# A nanobody against an RNA phosphodiesterase

An arginine stood out at this site, reaching from a strand of the target to meet acidic side chains on a nanobody. The target was the RNA 2',3'-cyclic phosphodiesterase of Aquifex aeolicus. All the structures and binding outcomes here were computed, not measured.

The target sequence: MKVVRAFVGFFTSKSINEVAERIKKEVDLKIMGKWVEPQNVHMTLQFLGDITEAQAIEVIKNLQEISKKNIPFRIKYKGLGVFPDVKRPRVLWIGVSEGANKLTNLAKEVARLNAKKGIIPKNSKNFVPHVTICRIKSYDRKTLNELLRKYRTVEFGEDEVNKIALISSTLTSVGPIYTVVEEFYLGG

The starting nanobody: QVQLVESGGGMVQPGGSLRLSCAASGFTFSYYDMSWVRRAPGKGPEWVSTIDSSGDYTSYADSVKGRFTISRDNAKNTLYLQMNSLKPEDTALYYCARDLGEYGWGTEFDHWGQGTQVTVSS

Folding the sequences together gives this model.
């Protein structure tokens, strides 16, 4: 049975695509890890993990339905955060201020329709709008704390959320390659 | 069906070594970060170590750093934990966990096995 690693989401605009490189330079090796390349910067609405071709078809149908029922909206990227928490930071990410509730509602609808087709990722209950910029391997505690404090209220840019996509990933020796399987424009 | 089966636990004296293994099935192992988590008697879960999907990046809790080494063999769908210089405080049930990483949104692990018991006593 063929499977693909996939998620539902969208790629971010140029306004924030290079933030990871800027922050990487600012911390000057005091936070090390896999920093996200500009072309890979994205918002995930639902991580699907491994799905079959049949499941992908059902997700695509659901995304088409959702796109018809939703109007484009603006989001603002603001602040830095970490997962799971500051005591054990593994993922450094950019948060969302304006539009966070609309993103959350969109993610909930995606998860709800996919669940009706048996596609139920374990993480659907705790959606946090975010854009990953670094998968942290090692860090200086003072540097990370200062970085999070410095950027708490900084706005990095904005996007219009006007489409949603099923995106597959292929892991290579130089990192993931993302392929848009199918995308739909929001239009109401 | 996702399955994670831990093995390699046992009883050992302080200063000894053990190597834990975790056989994974039911998912594309090479797509996921993997972690070891332990639960000491009467305590909540404690994260021990994480290795990323490719094996290029590893991280450790301060309490085990320098003594434990996490590794993986993606061709064999197996995760390992080499535990050296064991101490009584390392006594715990050790779980292999599938790590959601950036996609967990505060829920770090979505699947783990039954665990393997490690007991360090003189």
């Amino acid at each position: 049975m063929k499977v693909v690693r996939a998620f539902v989401g969208f790629f971010t605009s140029k306004s924030i695509n290079e933030v990871a490189e800027r922050i990487k330079k600012e911390v000057d090796l005091k936070i090390m890890g896999k920093w996200v390349e500009p072309q890979n910067v994205h918002m995930t609405l639902q991580f699907l993990g491994d799905i079959t071709e049949a499941q992908a078809i059902e997700v695509i149908k659901n995304l088409q339905e959702i796109s018809k029922k939703n109007i484009p909206f603006r989001i603002k990227y603001k602040g830095l955060g970490v997962f799971p928490d500051v005591k054990r930071p593994r993922v450094l990410w950019i948060g969302v201020s304006e539009g966070a509730n609309k993103l959350t509602n969109l993610a909930k609808e995606v998860a709800r329709l996919n669940a009706k087709k048996g596609i139920i990722p374990k993480n659907s209950k705790n959606f946090v709008p975010h854009v990953t910029i670094c998968r942290i391997k090692s860090y200086d505690r003072k540097t990370l704390n200062e970085l999070l404090r410095k950027y708490r209220t900084v706005e990095f840019g904005e996007d219009e959320v006007n489409k949603i996509a099923l995106i597959s990933s292929t892991l290579t020796s130089v990192g993931p390659i993302y392929t848009v399987v199918e995308e739909f424009y929001l239009g109401g | 069906q996702v399955q994670l089966v831990e093995s390699g636990g046992g009883m050992v004296q302080p200063g000894g070594s053990l190597r834990l293994s975790c056989a994974a099935s039911g998912f594309t192992f090479s797509y996921y970060d993997m972690s070891w988590v332990r639960r000491a008697p009467g305590k909540g879960p404690e994260w021990v170590s994480t290795i990323d999907s490719s094996g290029d990046y590893t991280s450790y809790a301060d309490s085990v750093k320098g003594r434990f080494t996490i590794s993986r063999d993606n061709a064999k769908n197996t995760l390992y934990l080499q535990m050296n210089s064991l101490k009584p405080e390392d006594t715990a049930l050790y779980y292999c966990a599938r790590d959601l990483g950036e996609y967990g949104w505060g829920t770090e692990f979505d699947h783990w096995g039954q665990g393997t018991q490690v007991t360090v006593s003189s």

Numbering ran sequentially along each chain, not by an antibody scheme. At the start, the binder's first recognition loop, CDR1, met target Arg5 and Asp50, and CDR2 lay against target Lys34 and Lys137. CDR3 formed salt bridges with that arginine, Arg90, and its neighbour Arg88, and laid aromatic rings against target Phe47, Phe83 and Phe127.

## CDR2 and the target's arginines

The first step changed threonine 28 to asparagine, tyrosine 57 to glutamine and glutamate 108 to tyrosine, and predicted binding was on par with that of the starting design. Binder position 28 lost its hydrogen bonds to target Asp50, and Gln57 kept target Lys137 but let go of Lys34. Binder Tyr108 traded the salt bridges to target Arg88 and Arg90 for added packing and a hydrogen bond to Asp85. The pose shifted, and gains may have offset losses. The start remained the running best.

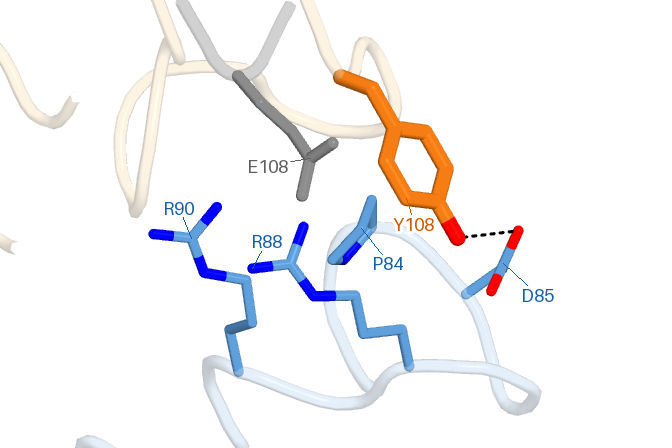
Glutamate 108 to tyrosine, with the old side chain gray, the new one orange, and target Pro84, Asp85, Arg88 and Arg90 blue. Each close-up shows one of several predicted models, with close polar atoms joined by dashes; the description keeps to bonds found in a majority of the models.

With aspartate 52 to tyrosine, aspartate 56 to tryptophan and aspartate 99 to leucine, modelled binding deteriorated sharply. Of these binder aspartates, only Asp99 had held a steady contact, its salt bridge to target Arg90. The variant could not be placed reliably, so there were no new contacts to interpret. Removing so much negative charge plausibly suited this basic surface poorly, and the mutations were dropped.

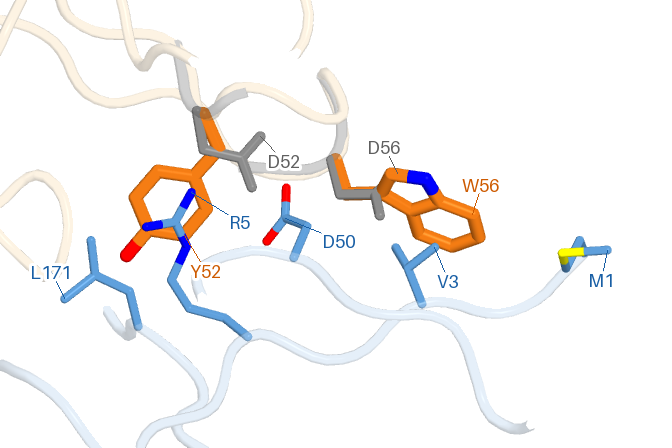
Aspartate 52 to tyrosine and aspartate 56 to tryptophan, with target Met1, Val3, Arg5, Asp50 and Leu171.

Next came aspartate 52 to serine, serine 53 to glycine and serine 59 to aspartate; the computed verdict was inconsequential. None of the original residues had done more than graze the target. Binder Asp59 gained a salt bridge to target Arg88 while binder Glu108 lost its own, so one acid apparently just replaced another. Nothing was carried forward.

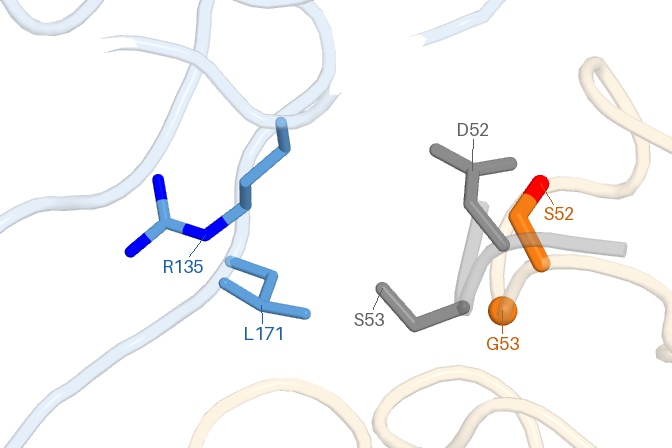
Aspartate 52 to serine and serine 53 to glycine, with target Arg135 and Leu171.

## CDR3 and the surface around target Phe127

On changing tyrosine 57 to tryptophan, serine 59 to tyrosine and tryptophan 105 to tyrosine, recognition of the target was expected to improve. The larger ring at binder position 57 added target Gly33 to its contacts. Binder Tyr59 reached where serine had not, hydrogen bonding to the backbone of target Ile136 and resting against Lys137. Binder Tyr105 stayed among target Phe83, Phe127 and His130, though it lost Thr44 and Asn123. The longer reach of CDR2 offered a plausible reason, but no mutation was tested alone. This became the running best.

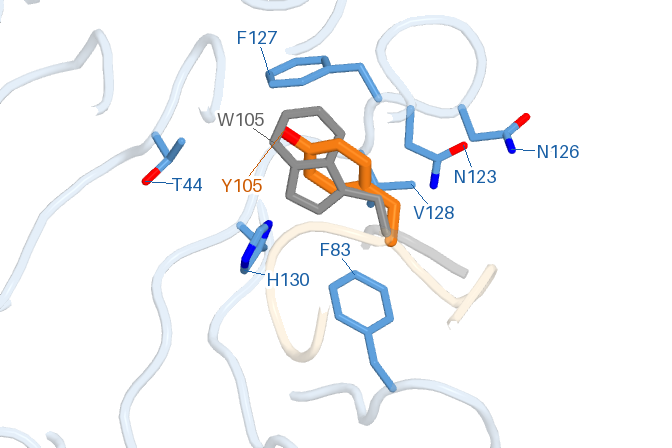
Tryptophan 105 to tyrosine, with target Thr44, Phe83, Asn123, Phe127 and His130.

After phenylalanine 27 to arginine, leucine 100 to asparagine and tyrosine 105 to isoleucine, predicted binding was worse than that of the running best. The nanobody took a different pose, in which its Arg27 had no lasting partner and position 100 moved from target Asn123 to Arg5 and Phe47. Binder Ile105 kept target Phe127 but exchanged the rest of the tyrosine's neighbours for Thr44 and Phe47. A branched side chain may have covered this surface less well than a flat ring. The mutations were discarded.

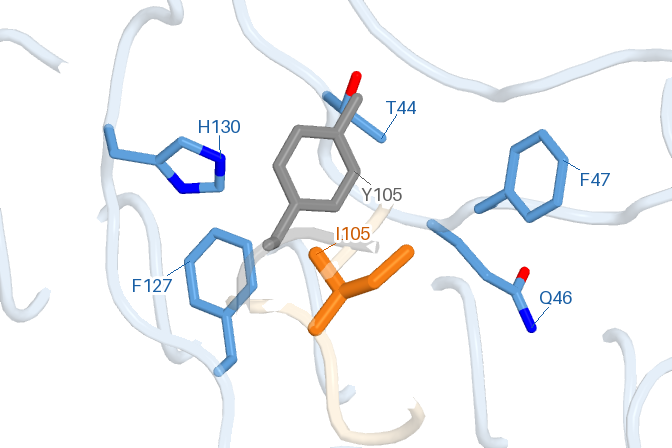
Tyrosine 105 to isoleucine, with target Thr44, Gln46, Phe47, Phe127 and His130.

With glycine 101 to alanine, tyrosine 105 to tryptophan and glutamate 108 to aspartate, computed binding deteriorated. Binder Ala101 set its methyl against target Pro84, while the shorter Asp108 kept only the salt bridge to target Arg88. Binder Trp105 moved to target Gln46, Phe47 and Asn123. The pose shifted and CDR1 lost contacts with target Val4 and Asp50, which may have contributed. The running best stood.

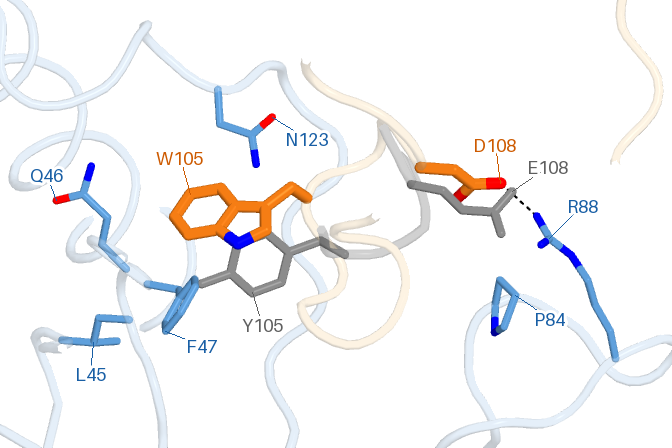
Tyrosine 105 to tryptophan and glutamate 108 to aspartate, with target Gln46, Phe47, Pro84, Arg88 and Asn123.

Then came tryptophan 57 to tyrosine, glycine 101 to aspartate and tyrosine 105 to tryptophan; the predicted verdict was strongly detrimental. Binder Gly101 had only brushed target Arg90, whereas Asp101 engaged target Arg135 and formed a salt bridge with Lys137. That came in a different pose, with binder position 57 off target Gly33 and Lys34, and position 105 off target Phe127 and His130. The new charge pair apparently could not pay for the rearrangement, and the variant was set aside.

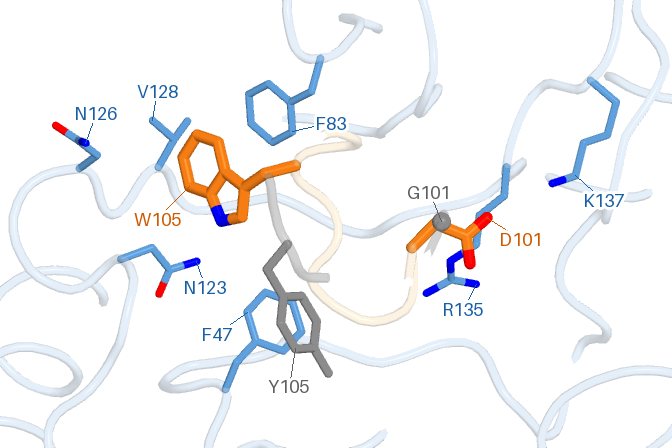
Tyrosine 105 to tryptophan and glycine 101 to aspartate, with target Phe47, Phe83, Asn123, Arg135 and Lys137.

With tryptophan 57 to tyrosine, leucine 100 to isoleucine, glycine 101 to alanine, tyrosine 105 to tryptophan and glutamate 108 to aspartate made together, recognition was expected to improve slightly. Binder Tyr57 hydrogen bonded to the backbone of target Lys34 and lay along Arg135, Ile136 and Lys137, while Ile100 lost the leucine's contact with target Asn123. Binder Ala101 and Asp108 again met target Pro84 and Arg88, respectively. This time binder Trp105 kept target Phe127 and reached a helix at Ala107, Lys108 and Ala111.

The mutations at 101, 105 and 108 had fared worse without those at 57 and 100, so their effect seemed to depend on context. All five entered the running best.

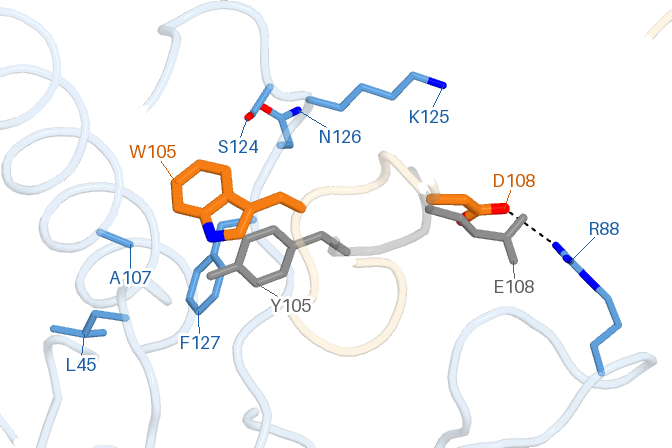
Tyrosine 105 to tryptophan and glutamate 108 to aspartate, with target Leu45, Arg88, Ala107, Ser124 and Phe127.

## The strand carrying target Phe47 and Asp50

After phenylalanine 27 to arginine and isoleucine 100 to methionine, modelled binding was slightly better than that of the running best. Binder position 27 merely went from grazing target Asp50 to grazing Met1. Binder Met100 settled against target Phe47, where isoleucine had found no steady partner. A flexible, sulfur-bearing chain suits an aromatic face, which may have helped, although the mutations were not separated. Both were kept.

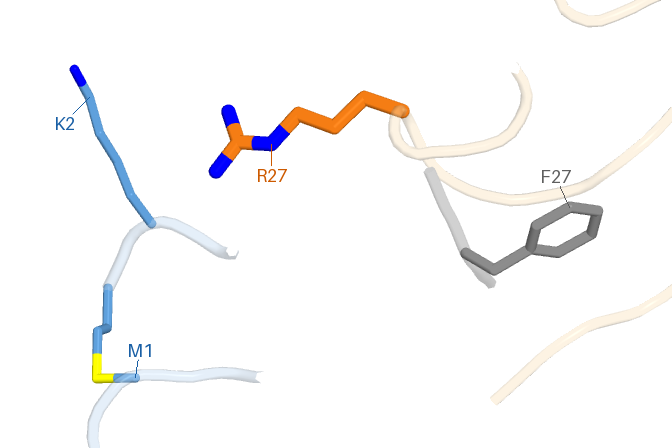
Phenylalanine 27 to arginine, with target Met1 and Lys2.

With tyrosine 103 to leucine alone, predicted binding deteriorated severely. Both side chains lay against target Phe47, so that contact did not explain the drop. Farther away, CDR1 rearranged, with binder Thr28 losing contacts to target Asp50 and binder Tyr31 exchanging target Val4 for Phe47 and Gly49. The tyrosine's ring or hydroxyl perhaps helped seat the loops, and it stayed.

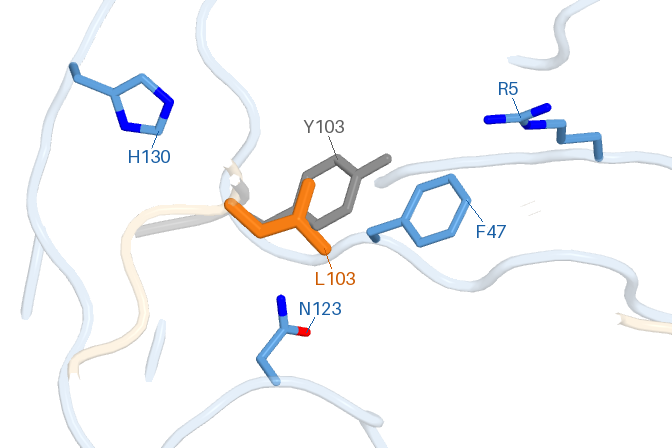
Tyrosine 103 to leucine, with target Arg5, Phe47, Asn123 and His130.

## The target loop from Pro121 to His130

The next step made glycine 106 to glutamine and aspartate 108 to tyrosine; the computed verdict was heavily detrimental. Binder Gln106 lay against target Asn126 and Val128 but lost the glycine's backbone hydrogen bond to Lys125. Binder Tyr108 gave up the salt bridge to target Arg88 for contact with Pro84. Tyrosine there had been tolerated in the first step, so the cost might have come from losing glycine's backbone freedom, or from the changed surroundings. Neither mutation was kept.

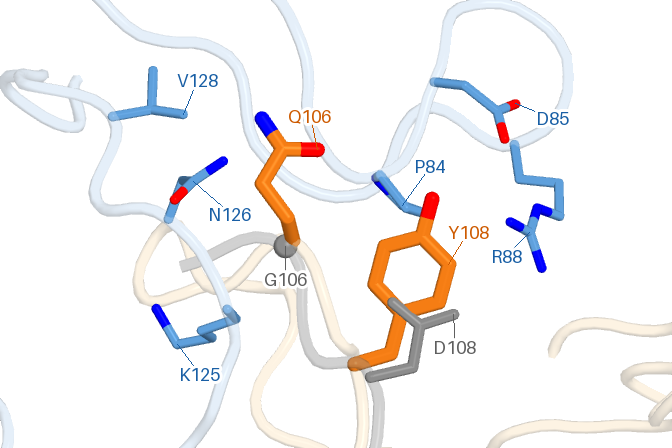
Glycine 106 to glutamine and aspartate 108 to tyrosine, with target Pro84, Arg88, Lys125, Asn126 and Val128.

On changing threonine 107 to valine, recognition was expected to continue about unaltered. The threonine had skimmed target Asn123 and Lys125, and the similarly shaped valine rested on Asn123. Elsewhere, new packing came with lost CDR1 hydrogen bonds to target Arg5 and Asp50, possibly an even trade. The running best kept its threonine.

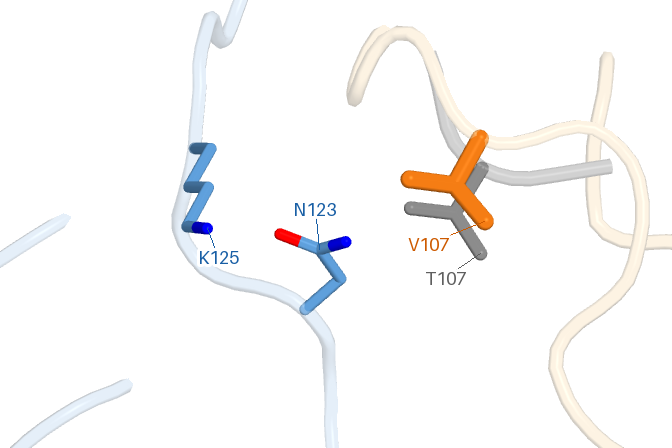
Threonine 107 to valine, with target Asn123 and Lys125.

After arginine 27 to phenylalanine and histidine 111 to tyrosine, predicted binding was better than that of the running best. The binder's restored Phe27 only brushed target Asp50, but neighbouring Thr28 regained its backbone hydrogen bond to that aspartate. Binder Tyr111 lay against target Pro121, a favorable kind of ring pairing that histidine had not made. Either change could have helped, and both were carried forward.

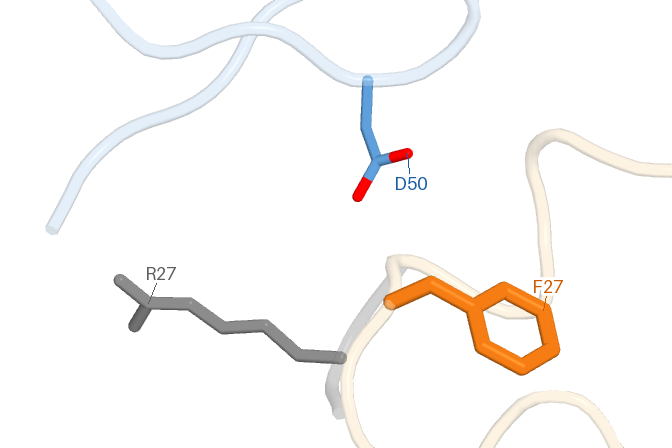
Arginine 27 to phenylalanine, with target Asp50.

With threonine 50 to glutamate, tryptophan 105 to phenylalanine and phenylalanine 109 to tyrosine, modelled binding deteriorated greatly. Binder Glu50 replaced simple contact with target Arg90 by salt bridges to Arg88 and Arg90, and binder Tyr109 gained a hydrogen bond to Arg88. But the pose was different. Binder Phe105, lacking the indole NH, left the target helix and the hydrogen bond to the Leu45 backbone for the stretch from Lys125 to His130. Tyrosine had occupied much the same place in an improved design, so the smaller ring alone was not a sufficient explanation. These mutations were dropped.

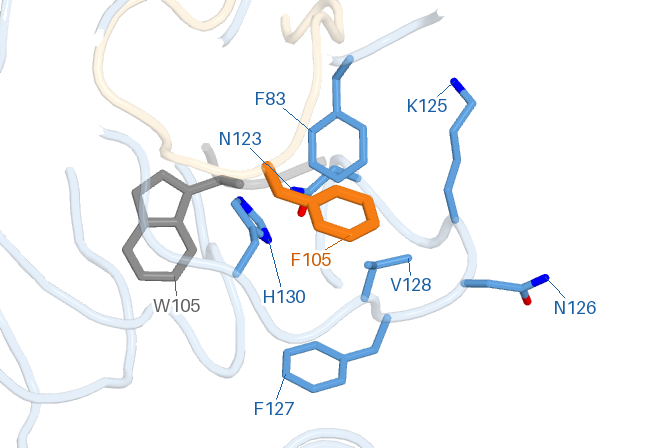
Tryptophan 105 to phenylalanine, with target Phe83, Asn123, Lys125, Phe127 and His130.

## The whole interface

The overall best came from the thirteenth step and was predicted to bind far better than the start, with a confidently modelled interface. It carried serine 59 to tyrosine, leucine 100 to methionine, glycine 101 to alanine, glutamate 108 to aspartate and histidine 111 to tyrosine.

Its sequence: QVQLVESGGGMVQPGGSLRLSCAASGFTFSYYDMSWVRRAPGKGPEWVSTIDSSGDYTYYADSVKGRFTISRDNAKNTLYLQMNSLKPEDTALYYCARDMAEYGWGTDFDYWGQGTQVTVSS

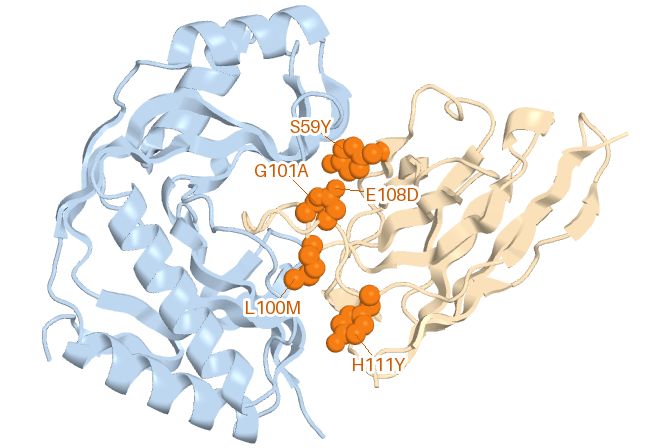
The final complex, with the target pale blue, the binder pale orange and side chains that differ from the start as orange spheres.

So what did this target want? The predictions favored acids facing its arginines: binder Asp33 and Asp99 at target Arg90, binder Asp33 and Glu102 at target Arg135, and binder Asp108 at target Arg88. They favored side chains that could both pack and hydrogen bond, with binder Thr28, Tyr31 and Tyr32 around target Asp50, and binder Tyr57 and Tyr59 reaching the target backbone at Lys34 and Ile136.

In CDR3, the clearest single preference was tyrosine over leucine at 103, which lay with binder Met100 on target Phe47. From combined mutations, the predictions also favored a small residue at 101 by target Pro84, an aromatic at 105 against target Phe127, glycine at 106 and tyrosine at 111 on target Pro121.

They disfavored variants that swapped several acids for bulky hydrophobic residues, and those that took a different pose, even when it brought new salt bridges. The predicted gains came with added packing and hydrogen bonds to the target's backbone, within the pose the nanobody already held.